Target, D,D-heptose 1,7-bisphosphate phosphatase from Bacillota: MKVAFLDRDGTINLDYPDEKWKLIREPKMLEGSIEGMKFLLSKGYQIIILTNQYIIGDGIISIEQYYEFTNKLLECLKSNEIEILDIFFCPHSKSKNCDCCKPKTGMMKKVLEKYPEINLEKSFFCGDSESDMQFAKNCNLKFYGINIGENSISNLSDLKIIL

Starting binder, a nanobody (VHH): QVQLVESGGGLVQPGGRLRLSCAASGFTSNQYLIQWYRQSPGTERELVAAIDIEFGITDYGDSVKGRFTISRDNAKTTVYLEMNSLKPEDTATYYCSALTHWPRYWGRGTQVTVSS

Structure prediction before any mutation:
Amino acid sequence: MKVAFLDRDGTINLDYPDEKWKLIREPKMLEGSIEGMKFLLSKGYQIIILTNQYIIGDGIISIEQYYEFTNKLLECLKSNEIEILDIFFCPHSKSKNCDCCKPKTGMMKKVLEKYPEINLEKSFFCGDSESDMQFAKNCNLKFYGINIGENSISNLSDLKIIL
Amino acid sequence: QVQLVESGGGLVQPGGRLRLSCAASGFTSNQYLIQWYRQSPGTERELVAAIDIEFGITDYGDSVKGRFTISRDNAKTTVYLEMNSLKPEDTATYYCSALTHWPRYWGRGTQVTVSS
Repeated sequence: MKVAFLDRDGTINLDYPDEKWKLIREPKMLEGSIEGMKFLLSKGYQIIILTNQYIIGDGIISIEQYYEFTNKLLECLKSNEIEILDIFFCPHSKSKNCDCCKPKTGMMKKVLEKYPEINLEKSFFCGDSESDMQFAKNCNLKFYGINIGENSISNLSDLKIIL
Repeated sequence: QVQLVESGGGLVQPGGRLRLSCAASGFTSNQYLIQWYRQSPGTERELVAAIDIEFGITDYGDSVKGRFTISRDNAKTTVYLEMNSLKPEDTATYYCSALTHWPRYWGRGTQVTVSS
């Protein structure tokens, strides 16, 4: 099984400064995200979202706000005929020094426990941050960066040119 | 099939205590939030407490902070609401809800009555 691992904020949907997240209740999709995700599915990728959500542990948003936002994201994707395989998140504050916050690999360990059939050599990670790029390195994954790193792309639909 | 079954409601005197249970089954992962809501006749449902099953992160409504405690068992199949220092205004039907990444599920509710 080959997987497109995607970051959420700044990759699929619009990101915000941490404090602004208090006011955000639903996703705003980035240009090219729907098209790019449909393309990935058409090429036989499963999609797994891996997201750092330290603003939960920092008290900026509640755990309920996280689940409500995520529910609306998945409704939007489903209405566009996109079904992702799974989502994994890390809710811990930056000061907690947990094992699951990217670039640490704890979320990938949980993924591989649940989906041992994943072929990482045929898989990749796409994200928009330094932590995403380092996470991909730590997991020995190919990396495609949204305006970051070598061979960067502008949005997910640019994967149509590369893959 | 996802099912949520509430239990533990009843009649109690002011200042008393009760423990509600929500038995959750049919989920394919621990990635969901269990919420307790309450509703009195003629009012909107009010969030009482919530717990994330995967990480154990909790949240409480302002009217119950310090009096109610939400928790989960070690098997992560049952969520408890420990209600202490109960007041007549806590009288309501209490509902268990599960908010997954998608969709939301509701239990049938259990009645709590606080009166002398």

The site spans a helix on the target carrying Ile63, Glu64, Tyr66, Tyr67 and Asn71, a strand from Asp86 to Phe89, the loop residues Pro91 and His92, and nearby Lys110. Numbering is sequential along each chain and follows no antibody scheme. All structures and effects on binding are computed rather than measured, and may be mistaken.

Each step makes one swap in the parent sequence, the best design so far. With L99Y in CDR3, computed binding holds about level. Leucine rests against target Tyr67, and tyrosine keeps that contact while reaching target Asn71. The extra reach brings no clear benefit, so Leu99 stays.

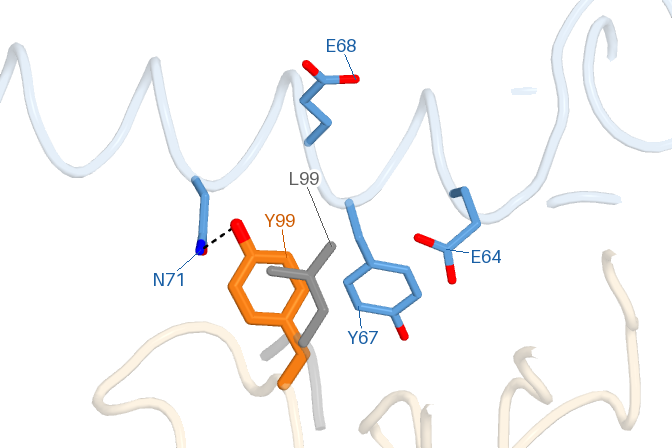
L99Y near target Tyr67 and Asn71, with the old side chain gray, the new one orange and target residues blue. The close-ups each come from a single predicted structure, whose polar contacts are dashed; the text follows the consensus of the predictions, so the two can differ.

F55I, in CDR2, ranks far lower. Phenylalanine lies against target Phe89, Pro91 and His92, whereas the isoleucine variant cannot be placed reliably. A short, branched side chain is probably a poor substitute for a flat ring here, and Phe55 is kept.

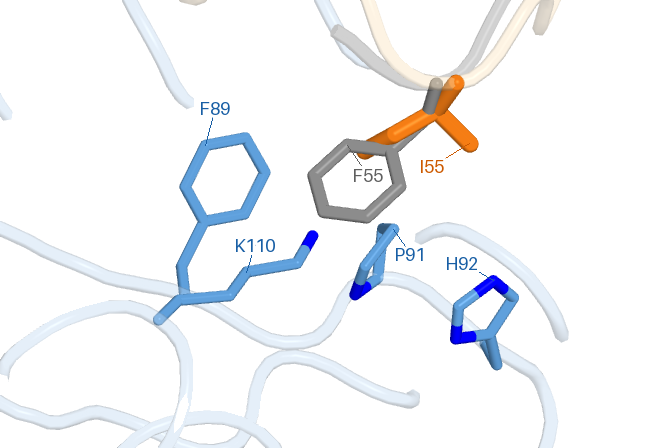
F55I with target Phe89, Pro91 and His92.

W102F, in CDR3, leaves the ranking about where it was. Tryptophan leans on target Glu75 and Lys78, while phenylalanine meets target Leu74. A backbone hydrogen bond to target Asn71 also moves from binder His101 to position 102. The trade appears even, and Trp102 remains.

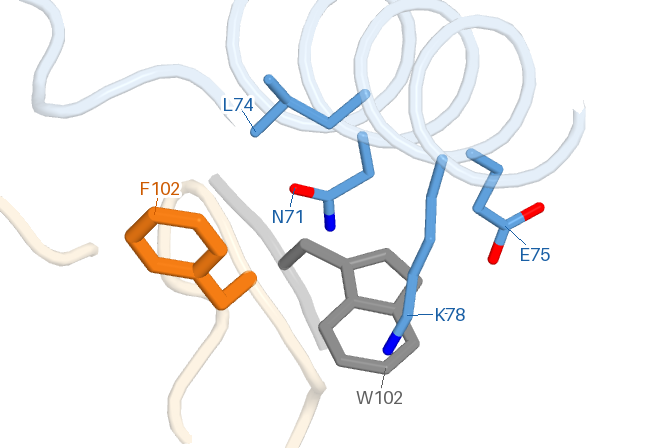
W102F beside target Asn71, Leu74, Glu75 and Lys78.

Computed binding is essentially unchanged by F55Y. Tyrosine keeps phenylalanine's ring contacts and adds hydrogen bonds to target Lys110 and the backbone of target Phe89. These may only repay the cost of taking the hydroxyl out of water. The swap is not adopted.

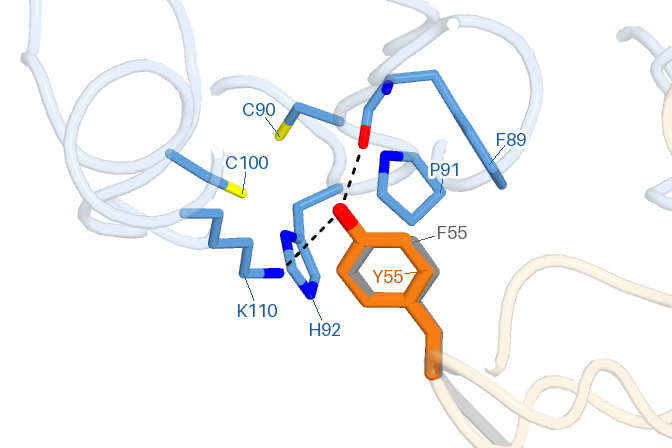
F55Y among target Phe89, Pro91, His92 and Lys110.

With D52H in CDR2, computed binding goes up. Like aspartate, histidine touches target Ile63 and Tyr67 and hydrogen bonds to the latter, but it also reaches target Phe89. A largely neutral ring plausibly suits this hydrophobic patch better than a carboxylate does. Other contacts shift too, with binder Leu99 gaining target Glu64 and binder Ile57 losing target Ile63. His52 enters the parent sequence.

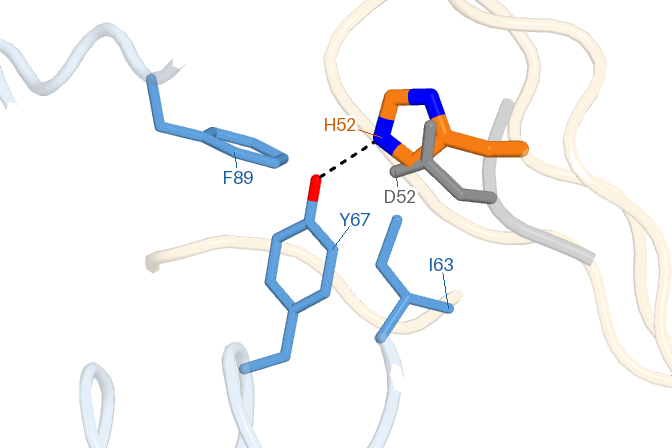
D52H with target Ile63, Tyr67 and Phe89.

I57M, also in CDR2, ranks alongside the new parent sequence. Both side chains sit against target Pro91, and the longer, more flexible methionine finds no additional partner. Ile57 stays.

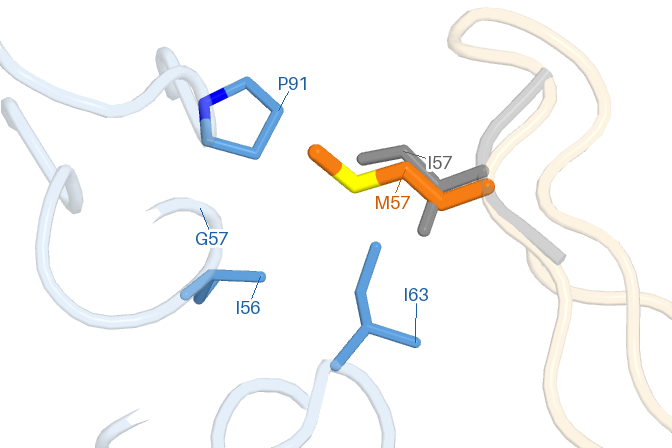
I57M near target Ile63 and Pro91.

F55Y, now alongside His52, makes no real difference to computed binding. The ring contacts persist and tyrosine hydrogen bonds to the backbone of target Phe89, while binder Gln31 loses its bond to the backbone of target Ile87. The parent sequence keeps phenylalanine.

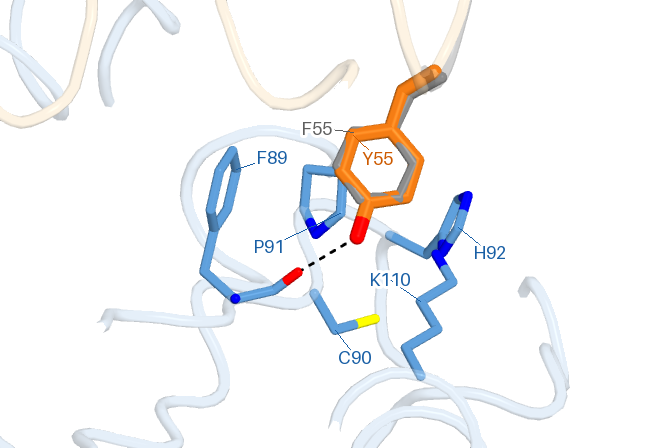
F55Y beside target Phe89, Pro91 and His92.

Computed binding goes down with F55H. Histidine still meets target Phe89 and Pro91 but loses target His92. Its smaller, more polar ring seems to cover this surface less well, and the swap is dropped.

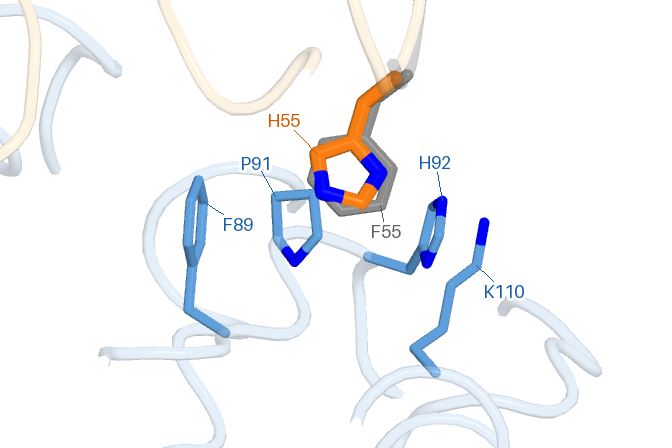
F55H with target Phe89, Pro91 and His92.

F55N ranks far lower than the parent sequence. Where phenylalanine lies snugly across the strand and loop, asparagine only grazes target Ile63, Phe89 and Pro91. A small amide likely offers too little nonpolar surface, so Phe55 remains.

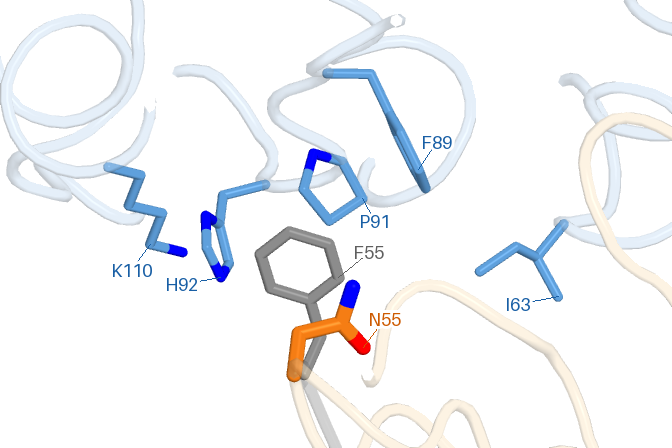
F55N near target Ile63, Phe89, Pro91 and His92.

Back in CDR3, W102Y ranks higher. In this parent sequence tryptophan merely brushes target Asn71, Leu74 and Asp86. Tyrosine settles against target Asn71, Leu74 and Glu75, and binder His101 recovers a backbone hydrogen bond to target Asn71 that was lost with D52H. A closer fit along the helix may be the reason, though smaller size alone cannot be, since phenylalanine gave no gain in the starting design. Tyr102 is carried forward.

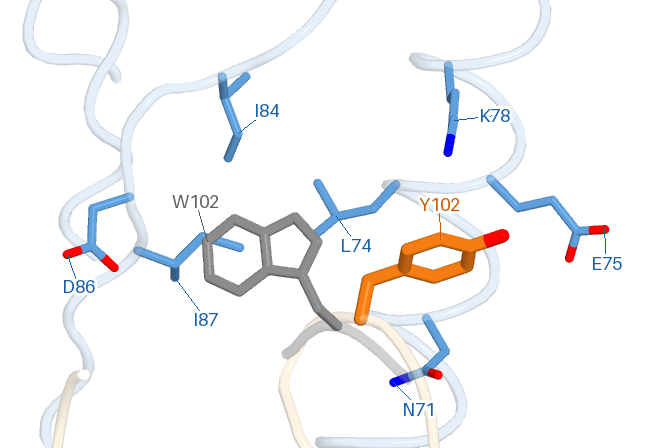
W102Y beside target Asn71, Leu74, Glu75 and Asp86.

Next door, H101F sends computed binding down. Both rings contact target Tyr66, Tyr67, Thr70, Ile87 and Phe89, but phenylalanine cannot make histidine's hydrogen bond to target Tyr66. The backbone bond to target Asn71 also goes, as does some packing by binder Leu33, Leu99 and Tyr102. This pocket appears to favor a ring with a polar atom, and His101 is kept.

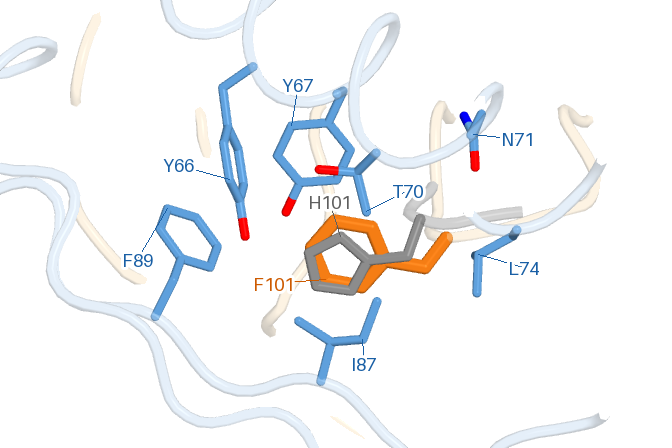
H101F among target Tyr66, Tyr67, Thr70, Ile87 and Phe89.

With Tyr102 in place, F55Y ranks about even with the parent sequence. Tyrosine preserves the ring contacts and adds hydrogen bonds to the target's Lys110 and Phe89 backbone, while binder Gln31 again lets go of the target's Ile87 backbone. The hydroxyl seems tolerated but unneeded, and Phe55 stays.

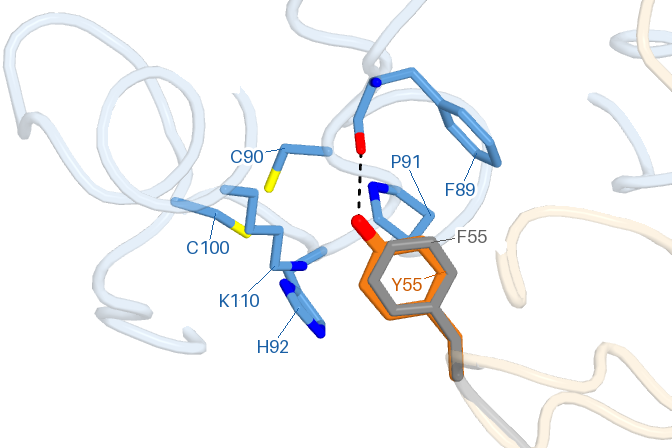
F55Y with target Phe89, Pro91, His92 and Lys110.

After P103G in CDR3, computed binding goes up. Proline and glycine each only skim target Asn71, and binder Tyr102 loses its packing against target Asn71 and Glu75, so the contacts do not explain the gain. Glycine might let the loop relax into a shape that proline forbids. Gly103 joins the parent sequence.

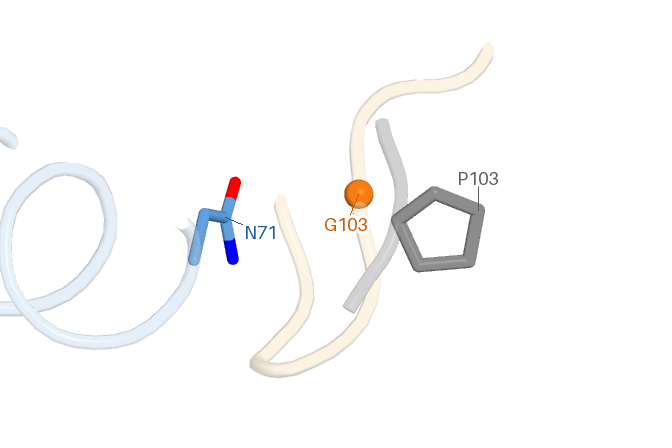
P103G near target Asn71.

The L99N step ranks lower. Leucine touches target Glu64 and Tyr67, and asparagine keeps only the latter. Target Glu64 also loses its hydrogen bonds from binder Gln35 and Tyr37 and its salt bridge with binder Arg104, and ends up near the like charge of binder Asp59. Since tyrosine was tolerated earlier, a bulky, mostly nonpolar side chain may help hold this network together. Leu99 is retained.

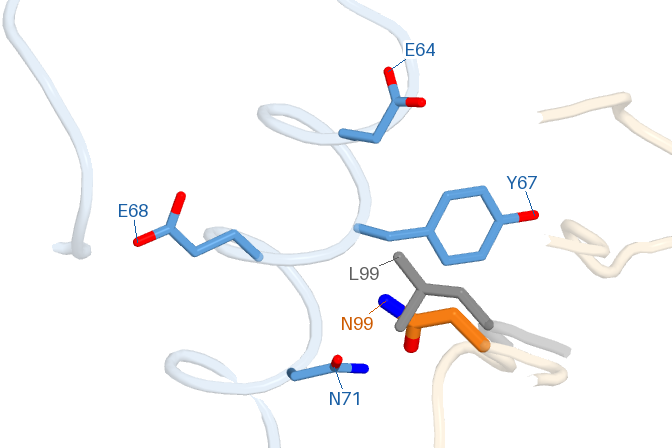
L99N beside target Glu64 and Tyr67.

With F55L, computed binding goes down. Leucine keeps target Phe89 and Pro91 but misses target His92, and binder His52 loses touch with target Phe89. Hydrophobicity alone apparently cannot replace the broad ring, so the swap is discarded.

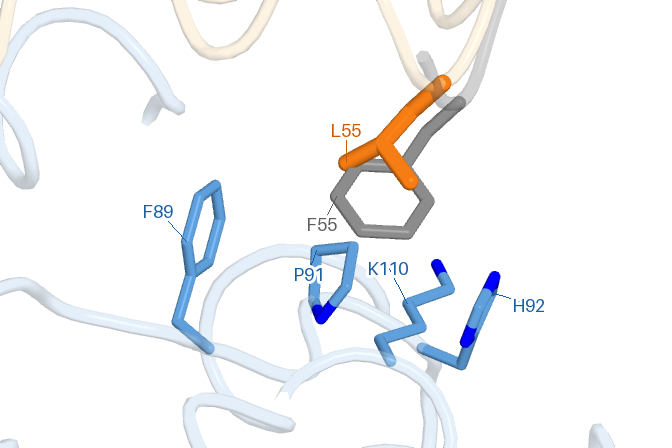
F55L with target Phe89, Pro91 and His92.

Y102L leaves computed binding roughly steady. Tyrosine now rests only on target Leu74, while leucine makes glancing contact with target Asn71 and Leu74. This suggests that the side chain matters less once Gly103 is present. Tyr102 stays.

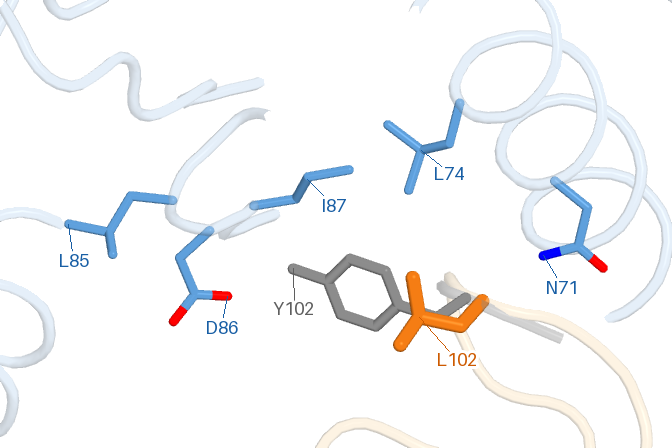
Y102L near target Asn71 and Leu74.

The best design overall is D52H+W102Y+P103G. It ranks far higher than the start, and its interface is predicted with confidence.

Final sequence: QVQLVESGGGLVQPGGRLRLSCAASGFTSNQYLIQWYRQSPGTERELVAAIHIEFGITDYGDSVKGRFTISRDNAKTTVYLEMNSLKPEDTATYYCSALTHYGRYWGRGTQVTVSS

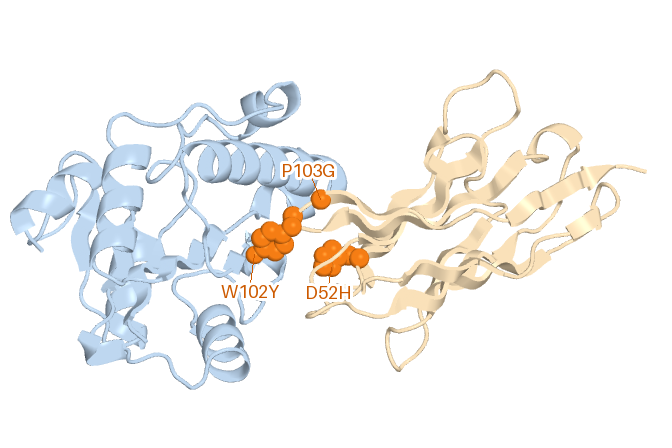
The whole final complex, with the target pale blue, the binder pale orange and the side chains that differ from the start as orange spheres.

Against this target, the predictions favor rings at binder positions 52, 55 and 101. His52 and His101 each combine packing around target Tyr67 and Phe89 with a hydrogen bond, to target Tyr67 and Tyr66 respectively. Position 55 does best with phenylalanine or tyrosine, whose six-membered rings span target Phe89, Pro91 and His92. Around these, binder Leu33 and Leu99 cover the helix, binder Gln35, Tyr37 and Arg104 engage target Glu64, and binder Glu54 pairs with target Lys110, although of this group only Leu99 is tested by swaps.

In CDR3, the predictions prefer glycine to proline at 103 and tyrosine to tryptophan at 102, where leucine does about as well as tyrosine next to Gly103. They argue against isoleucine or asparagine at 55 most strongly, and also against leucine or histidine there, aspartate at 52, asparagine at 99 and phenylalanine at 101.